# Working through a minibinder interface on the glutathione transferase FosA

The starting design was a 76-residue helical minibinder that lay with its second and third helices against the bacterial glutathione transferase FosA.

Target sequence: MITGLNHLNLSVSNIEKSFSFYTQKLNCKPLAKWKRGAYLLAGDLWLCLSLKSNTDSQISSDYTHYAFTVTPEKLKWYRQNIEQLNLNLWQENTSEGDSLYILDPDHHKLELHIGNWQTRLAATKQNPYEDMIFFD

Starting binder: GFEEMAARLIAAIEEIARGLAEGMTPEQAEEAIQRLMAANDEMLEAMESFSEEDQKKFEKMNNLAVYLIQKANELQ

Binder helix 3 crossed the target helix running from E16 to K25 and reached the loop at N27 and C28. Binder helix 2 ran alongside, meeting target W77, Q84 and L85 at one end and the charged E16, K17 and K25 further along. Every structure and binding outcome here was computed, not measured. Each mutant was compared with the parent, meaning the best design up to that point, and swaps always refer to binder residues.

## Helix 3 near the target loop

V66L yielded a much looser predicted binder. The valine had nestled among target F19, T23, Q24 and P30. Leucine lost touch with Q24, and the hydrogen bonds from binder Q70 to the target's T23 and C28 backbone and from binder N73 to target N27 disappeared. The extra bulk probably pushed this end of the helix away.

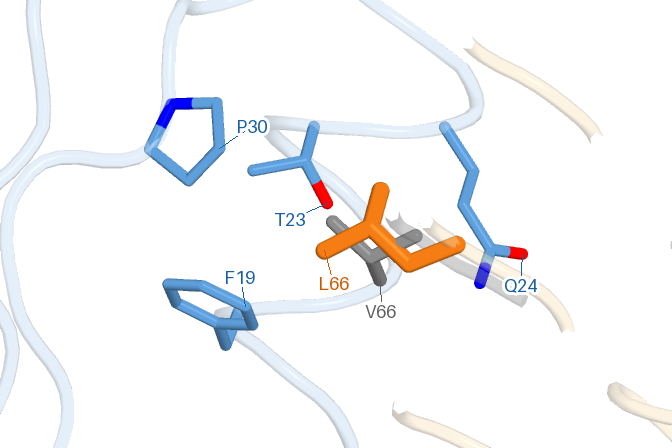
V66L beside target F19, T23, Q24 and P30, with the old side chain gray, the new one orange and target residues blue. Only one of the repeated predictions is pictured each time, with dashes for its possible hydrogen bonds; only those that persist from model to model count as bonds in the text.

N73D sharply lowered predicted binding, and the mutant could not be placed reliably on FosA. The asparagine had hydrogen-bonded to target N27. Aspartate has nearly the same shape, but it is charged and lacks the amide's hydrogen-bond donor, and either difference may have mattered.

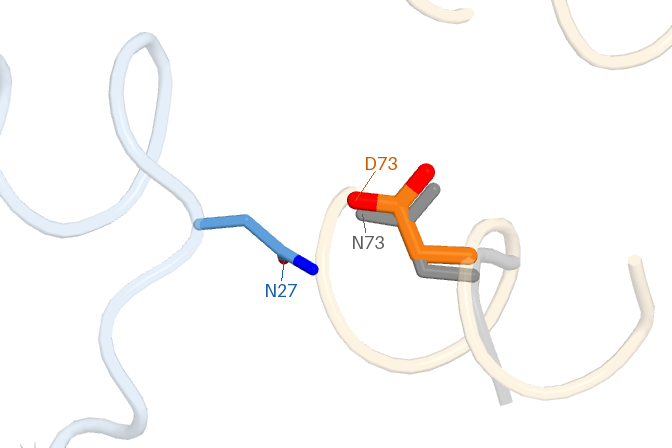
N73D near target N27, overlaid on the parent's pose.

## Across the two contact helices

Modelled binding was evaluated for M37W+E59Y, which hurt it badly and left the pose uncertain. On helix 2, M37 had rested against target Q24 and L85, while E59 on helix 3 lay against target E16. Large rings may have crowded either site, but the pair could not show which.

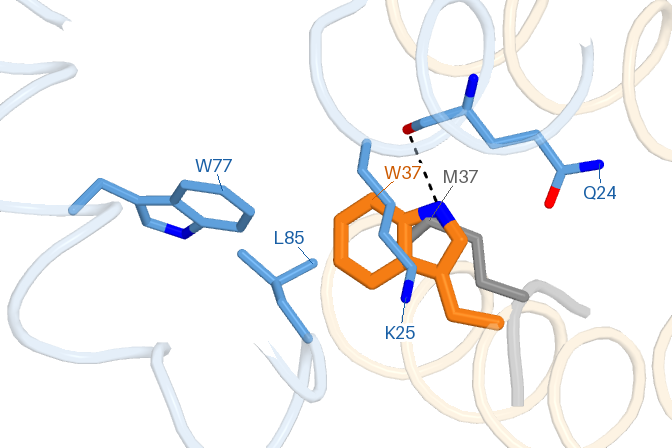
M37W with target Q24, K25, W77 and L85.

I69L gave a looser predicted binder. Both side chains leaned on target Q24 from helix 3, and binder N40 even gained a hydrogen bond to that residue. The contacts did not explain the loss.

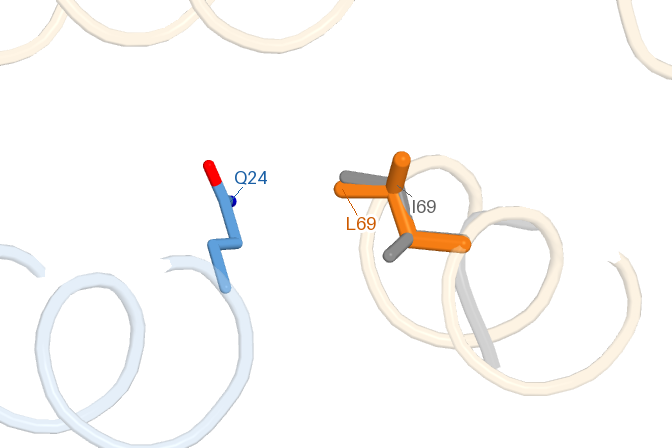
I69L next to target Q24.

With D41N+E48R, predicted binding fell steeply and no dependable pose emerged. On helix 2, D41 had formed a salt bridge with target K25, and E48 one with target K17. Neutralizing one acid and reversing the other's charge plausibly spoiled the match to these lysines.

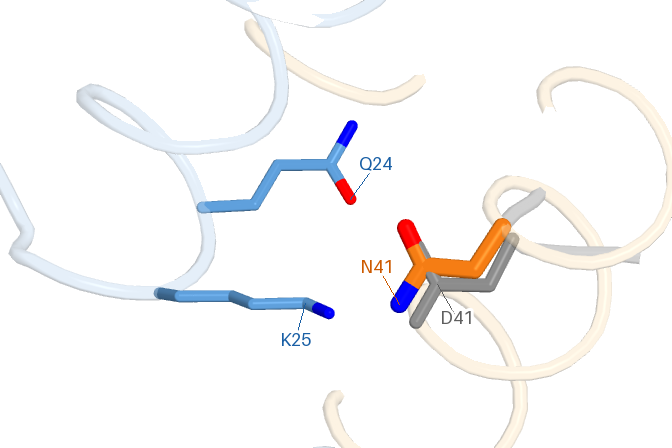
D41N near target Q24 and K25, overlaid on the parent's pose.

N62Q+Q70K hurt computed binding severely, leaving the binder's position unresolved. N62, in the middle of helix 3, had hydrogen-bonded to target E16, S20 and Q24, while Q70 held the target backbone at T23 and C28. Such bonds depend on reach and geometry, so either longer side chain could have been responsible.

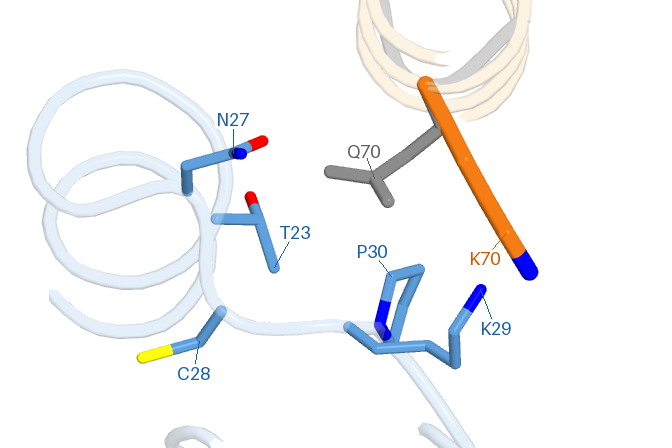
Q70K near target T23, N27, C28 and P30, overlaid on the parent's pose.

## Around the target's E16 and K17

L44N+E59N produced a far weaker binder in the prediction, with no trustworthy placement. Binder L44 on helix 2 had covered target E16 and K17, whose carbon stems offer some nonpolar surface. A short, polar asparagine would cover them poorly, which may have outweighed any relief from removing binder E59's charge beside E16.

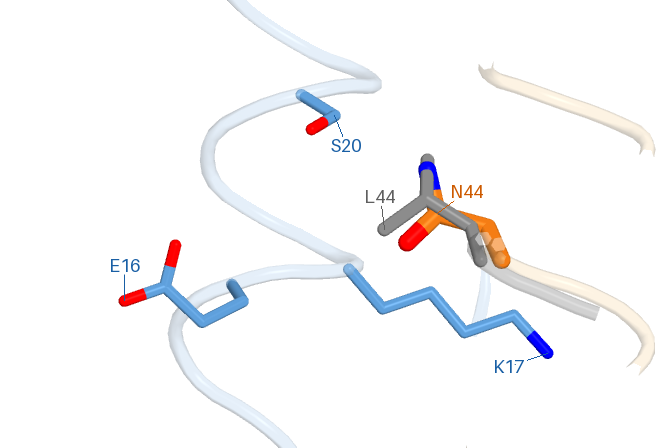
L44N with target E16, K17 and S20.

L44Q+E48Q greatly lowered expected binding, again without a clear pose. Target K17 had been met by both a leucine and an acid, and glutamines could supply neither the same hydrophobic cover nor the salt bridge. Their separate costs remained unknown.

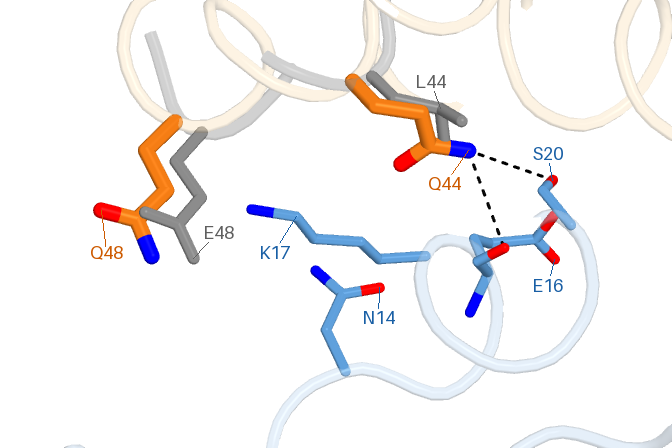
L44Q+E48Q with target N14, E16, K17 and S20.

N62K did heavy damage to modelled binding, and the docking became unreliable. Lysine might seem a natural partner for target E16, but the asparagine had also bonded to target S20 and Q24. A long, charged side chain that only donates hydrogen bonds probably could not stand in for the compact amide.

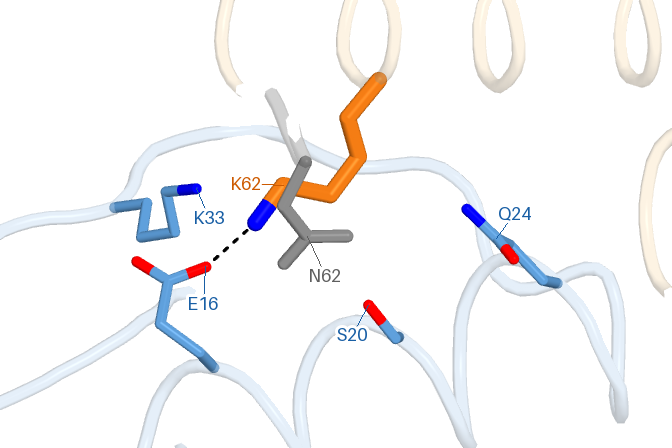
N62K among target E16, S20, Q24 and K33.

## Around the target's T23 and Q24

V66L+Q70E yielded a much looser predicted binder whose pose was in doubt. V66L had already been costly alone, so this said little about position 70. In principle, glutamate cannot donate hydrogen bonds to backbone carbonyls as glutamine can, making it an unlikely substitute beside target T23 and C28.

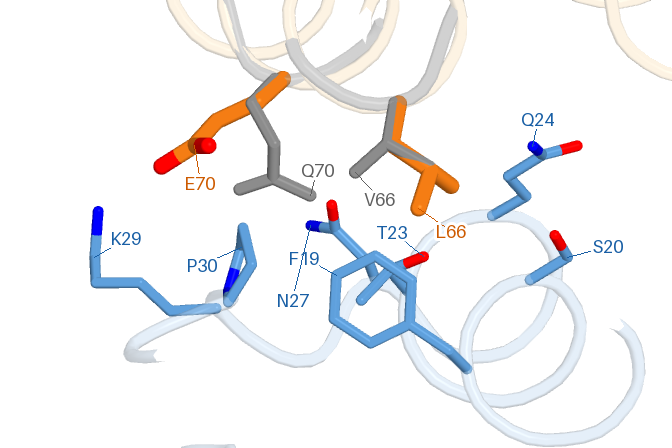
V66L+Q70E near target F19, T23, Q24, N27 and P30, overlaid on the parent's pose.

M37I raised predicted binding and became the new parent. Methionine had touched target Q24 and L85, whereas isoleucine settled against Q24 and K25. Binder E30 also added close contact with target W77 to its hydrogen bond. A shorter, less flexible hydrophobe may have let helix 2 seat more snugly.

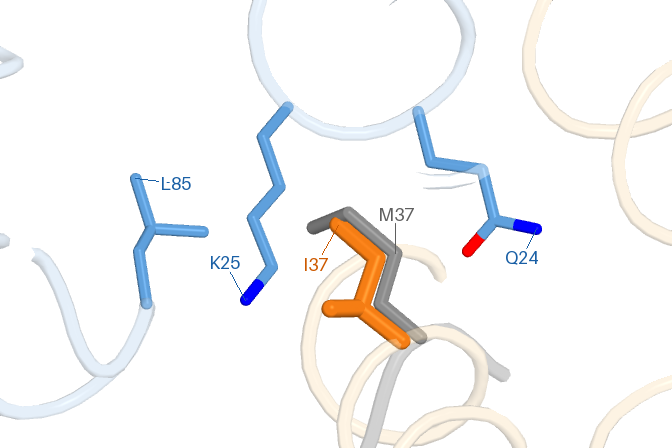
M37I beside target Q24, K25 and L85.

On the M37I parent, A65E hurt computed binding badly. The alanine on helix 3 had only grazed target Q24. Glutamate hydrogen-bonded to it, and binder N40 gained a bond to target S20, but binder V66 lost its contact with Q24. The new bonds apparently did not pay for squeezing a charged group in here.

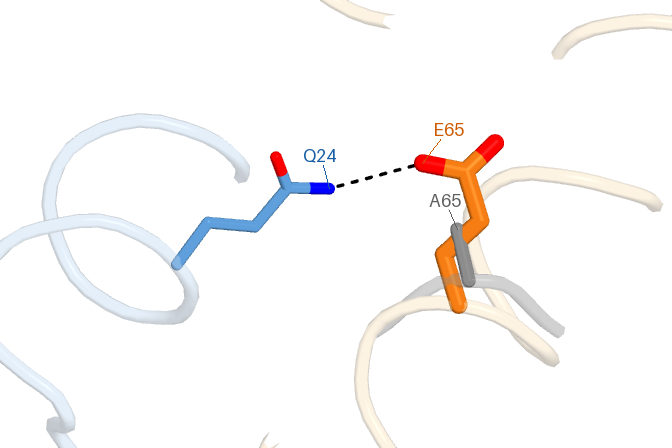
A65E next to target Q24.

I37R gave a far looser predicted binder. Arginine touched target Q24 and L85 and bonded to the Q24 backbone, but gave up the isoleucine's contact with K25. Hydrogen bonds from binder Q34 to target N81 and from binder Q70 to the target's C28 backbone were also lost. A long, positive side chain so near K25 may have disturbed the seating of both helices.

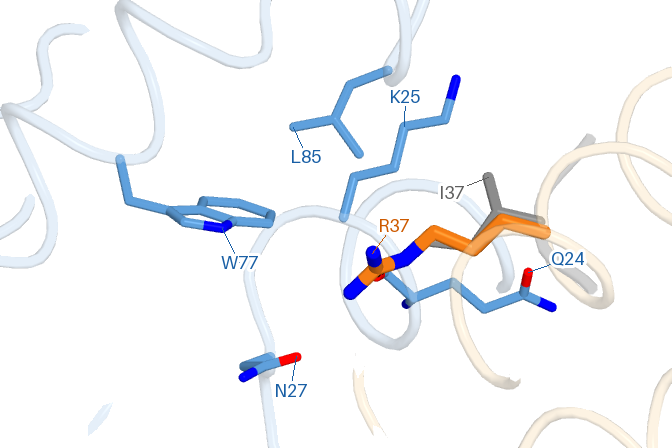
I37R with target Q24, K25, N27, W77 and L85.

## The charged contacts and their neighbors

D41R+N73Q cut predicted binding drastically and left no convincing pose. It put a positive charge where the aspartate had paired with target K25, and lengthened the amide that had fitted against target N27. Repulsion was a plausible cause, though neither swap was tested alone.

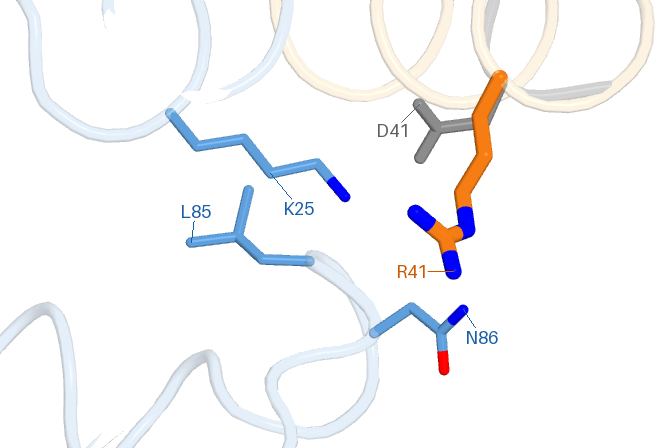
D41R near target K25, L85 and N86, overlaid on the parent's pose.

E59R neither helped nor hurt modelled binding appreciably, so the parent kept E59. Arginine stayed against target E16 and turned a like-charge pairing into a salt bridge. That it gained nothing clear suggests charge mattered little here, perhaps because water screened it.

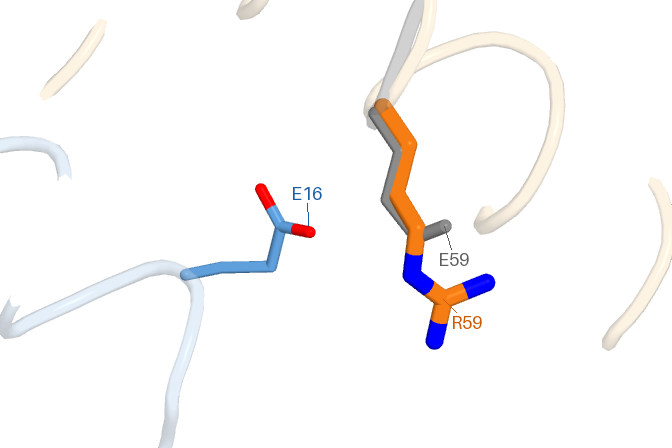
E59R next to target E16.

N40E+D41P yielded a much weaker predicted binder that could not be positioned with any certainty. Binder N40 had only brushed target S20 and Q24, and the swap put a charge there. Proline removed the acid facing target K25 and tends to disrupt helices, making it a likely but unproven culprit.

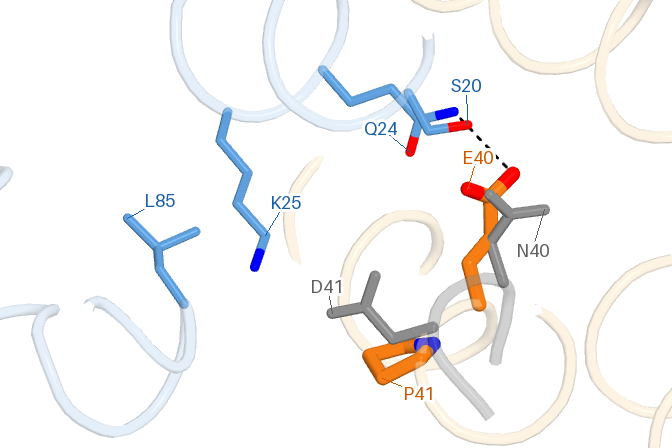
N40E+D41P with target S20, Q24, K25 and L85.

L44F+N63L strongly lowered expected binding. Phenylalanine kept the contacts with target E16 and K17 and reached S20, while binder E45 gained a salt bridge to K17. However, L63 only skimmed target F19 and K33, where the asparagine had hydrogen-bonded to K33, and binder M47 and N62 lost their contacts with E16. Crowding by the ring, the missing K33 bond or both could account for the drop.

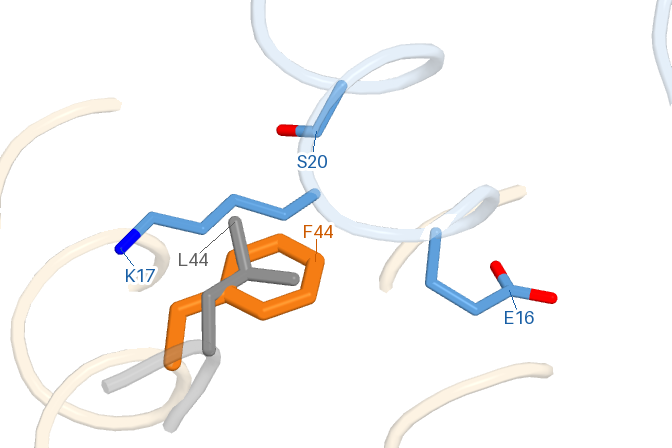
L44F beside target E16, K17 and S20.

## Helix 2 at the target's W77

E30D+Q34F helped predicted binding and was carried forward. D30 preserved the glutamate's hydrogen bond and close contact with target W77. Q34 had hydrogen-bonded to target N81 and Q84, whereas F34 lay against W77, N81, Q84 and L85. Binder V66 meanwhile lost contact with target P30. Burying a ring on this partly hydrophobic patch was a plausible source of the gain, but the swaps were never separated.

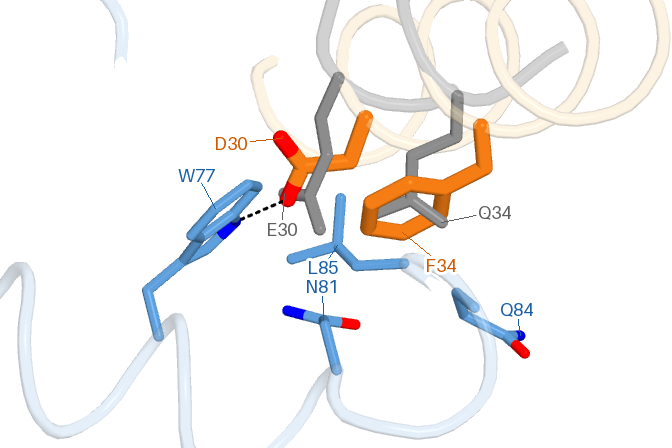
E30D+Q34F with target W77, N81, Q84 and L85.

## What the FosA surface asks of a binder

The best design overall was E30D+Q34F+M37I, which was predicted to bind far better than the start and had a confidently modelled interface.

Final binder: GFEEMAARLIAAIEEIARGLAEGMTPEQADEAIFRLIAANDEMLEAMESFSEEDQKKFEKMNNLAVYLIQKANELQ

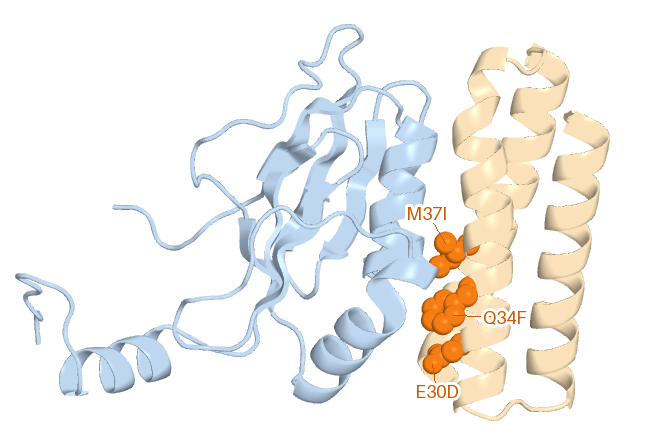
The final complex, with FosA pale blue, the binder pale orange and side chains that differ from the start as orange spheres.

On binder helix 2, the predictions favored a compact hydrophobe at 37, against target Q24 and K25, and the combination of a short acid at 30 and an aromatic at 34 beside target W77. They also supported keeping an acid at 41 for target K25 and leucine at 44 over target E16 and K17, although those positions changed only in double mutants. The case for E48 was less clear, since its salt bridge was absent from the final model.

On helix 3, the predictions favored the original residues. N62 supplied a short amide for target E16, S20 and Q24, while small A65 and beta-branched V66 and I69 fitted around Q24. N73 offered a neutral amide beside target N27, though its hydrogen bond was gone in the final model. N63 bonded to target K33 and Q70 to the target backbone, but neither was changed alone. Position 59 accepted either charge.

The changes to avoid, by these predictions, were new charges at binder positions 37, 62, 65 and 73, and leucine at 66 or 69. An added hydrogen bond or salt bridge was no guarantee of better predicted binding, especially when neighboring contacts were lost to make it.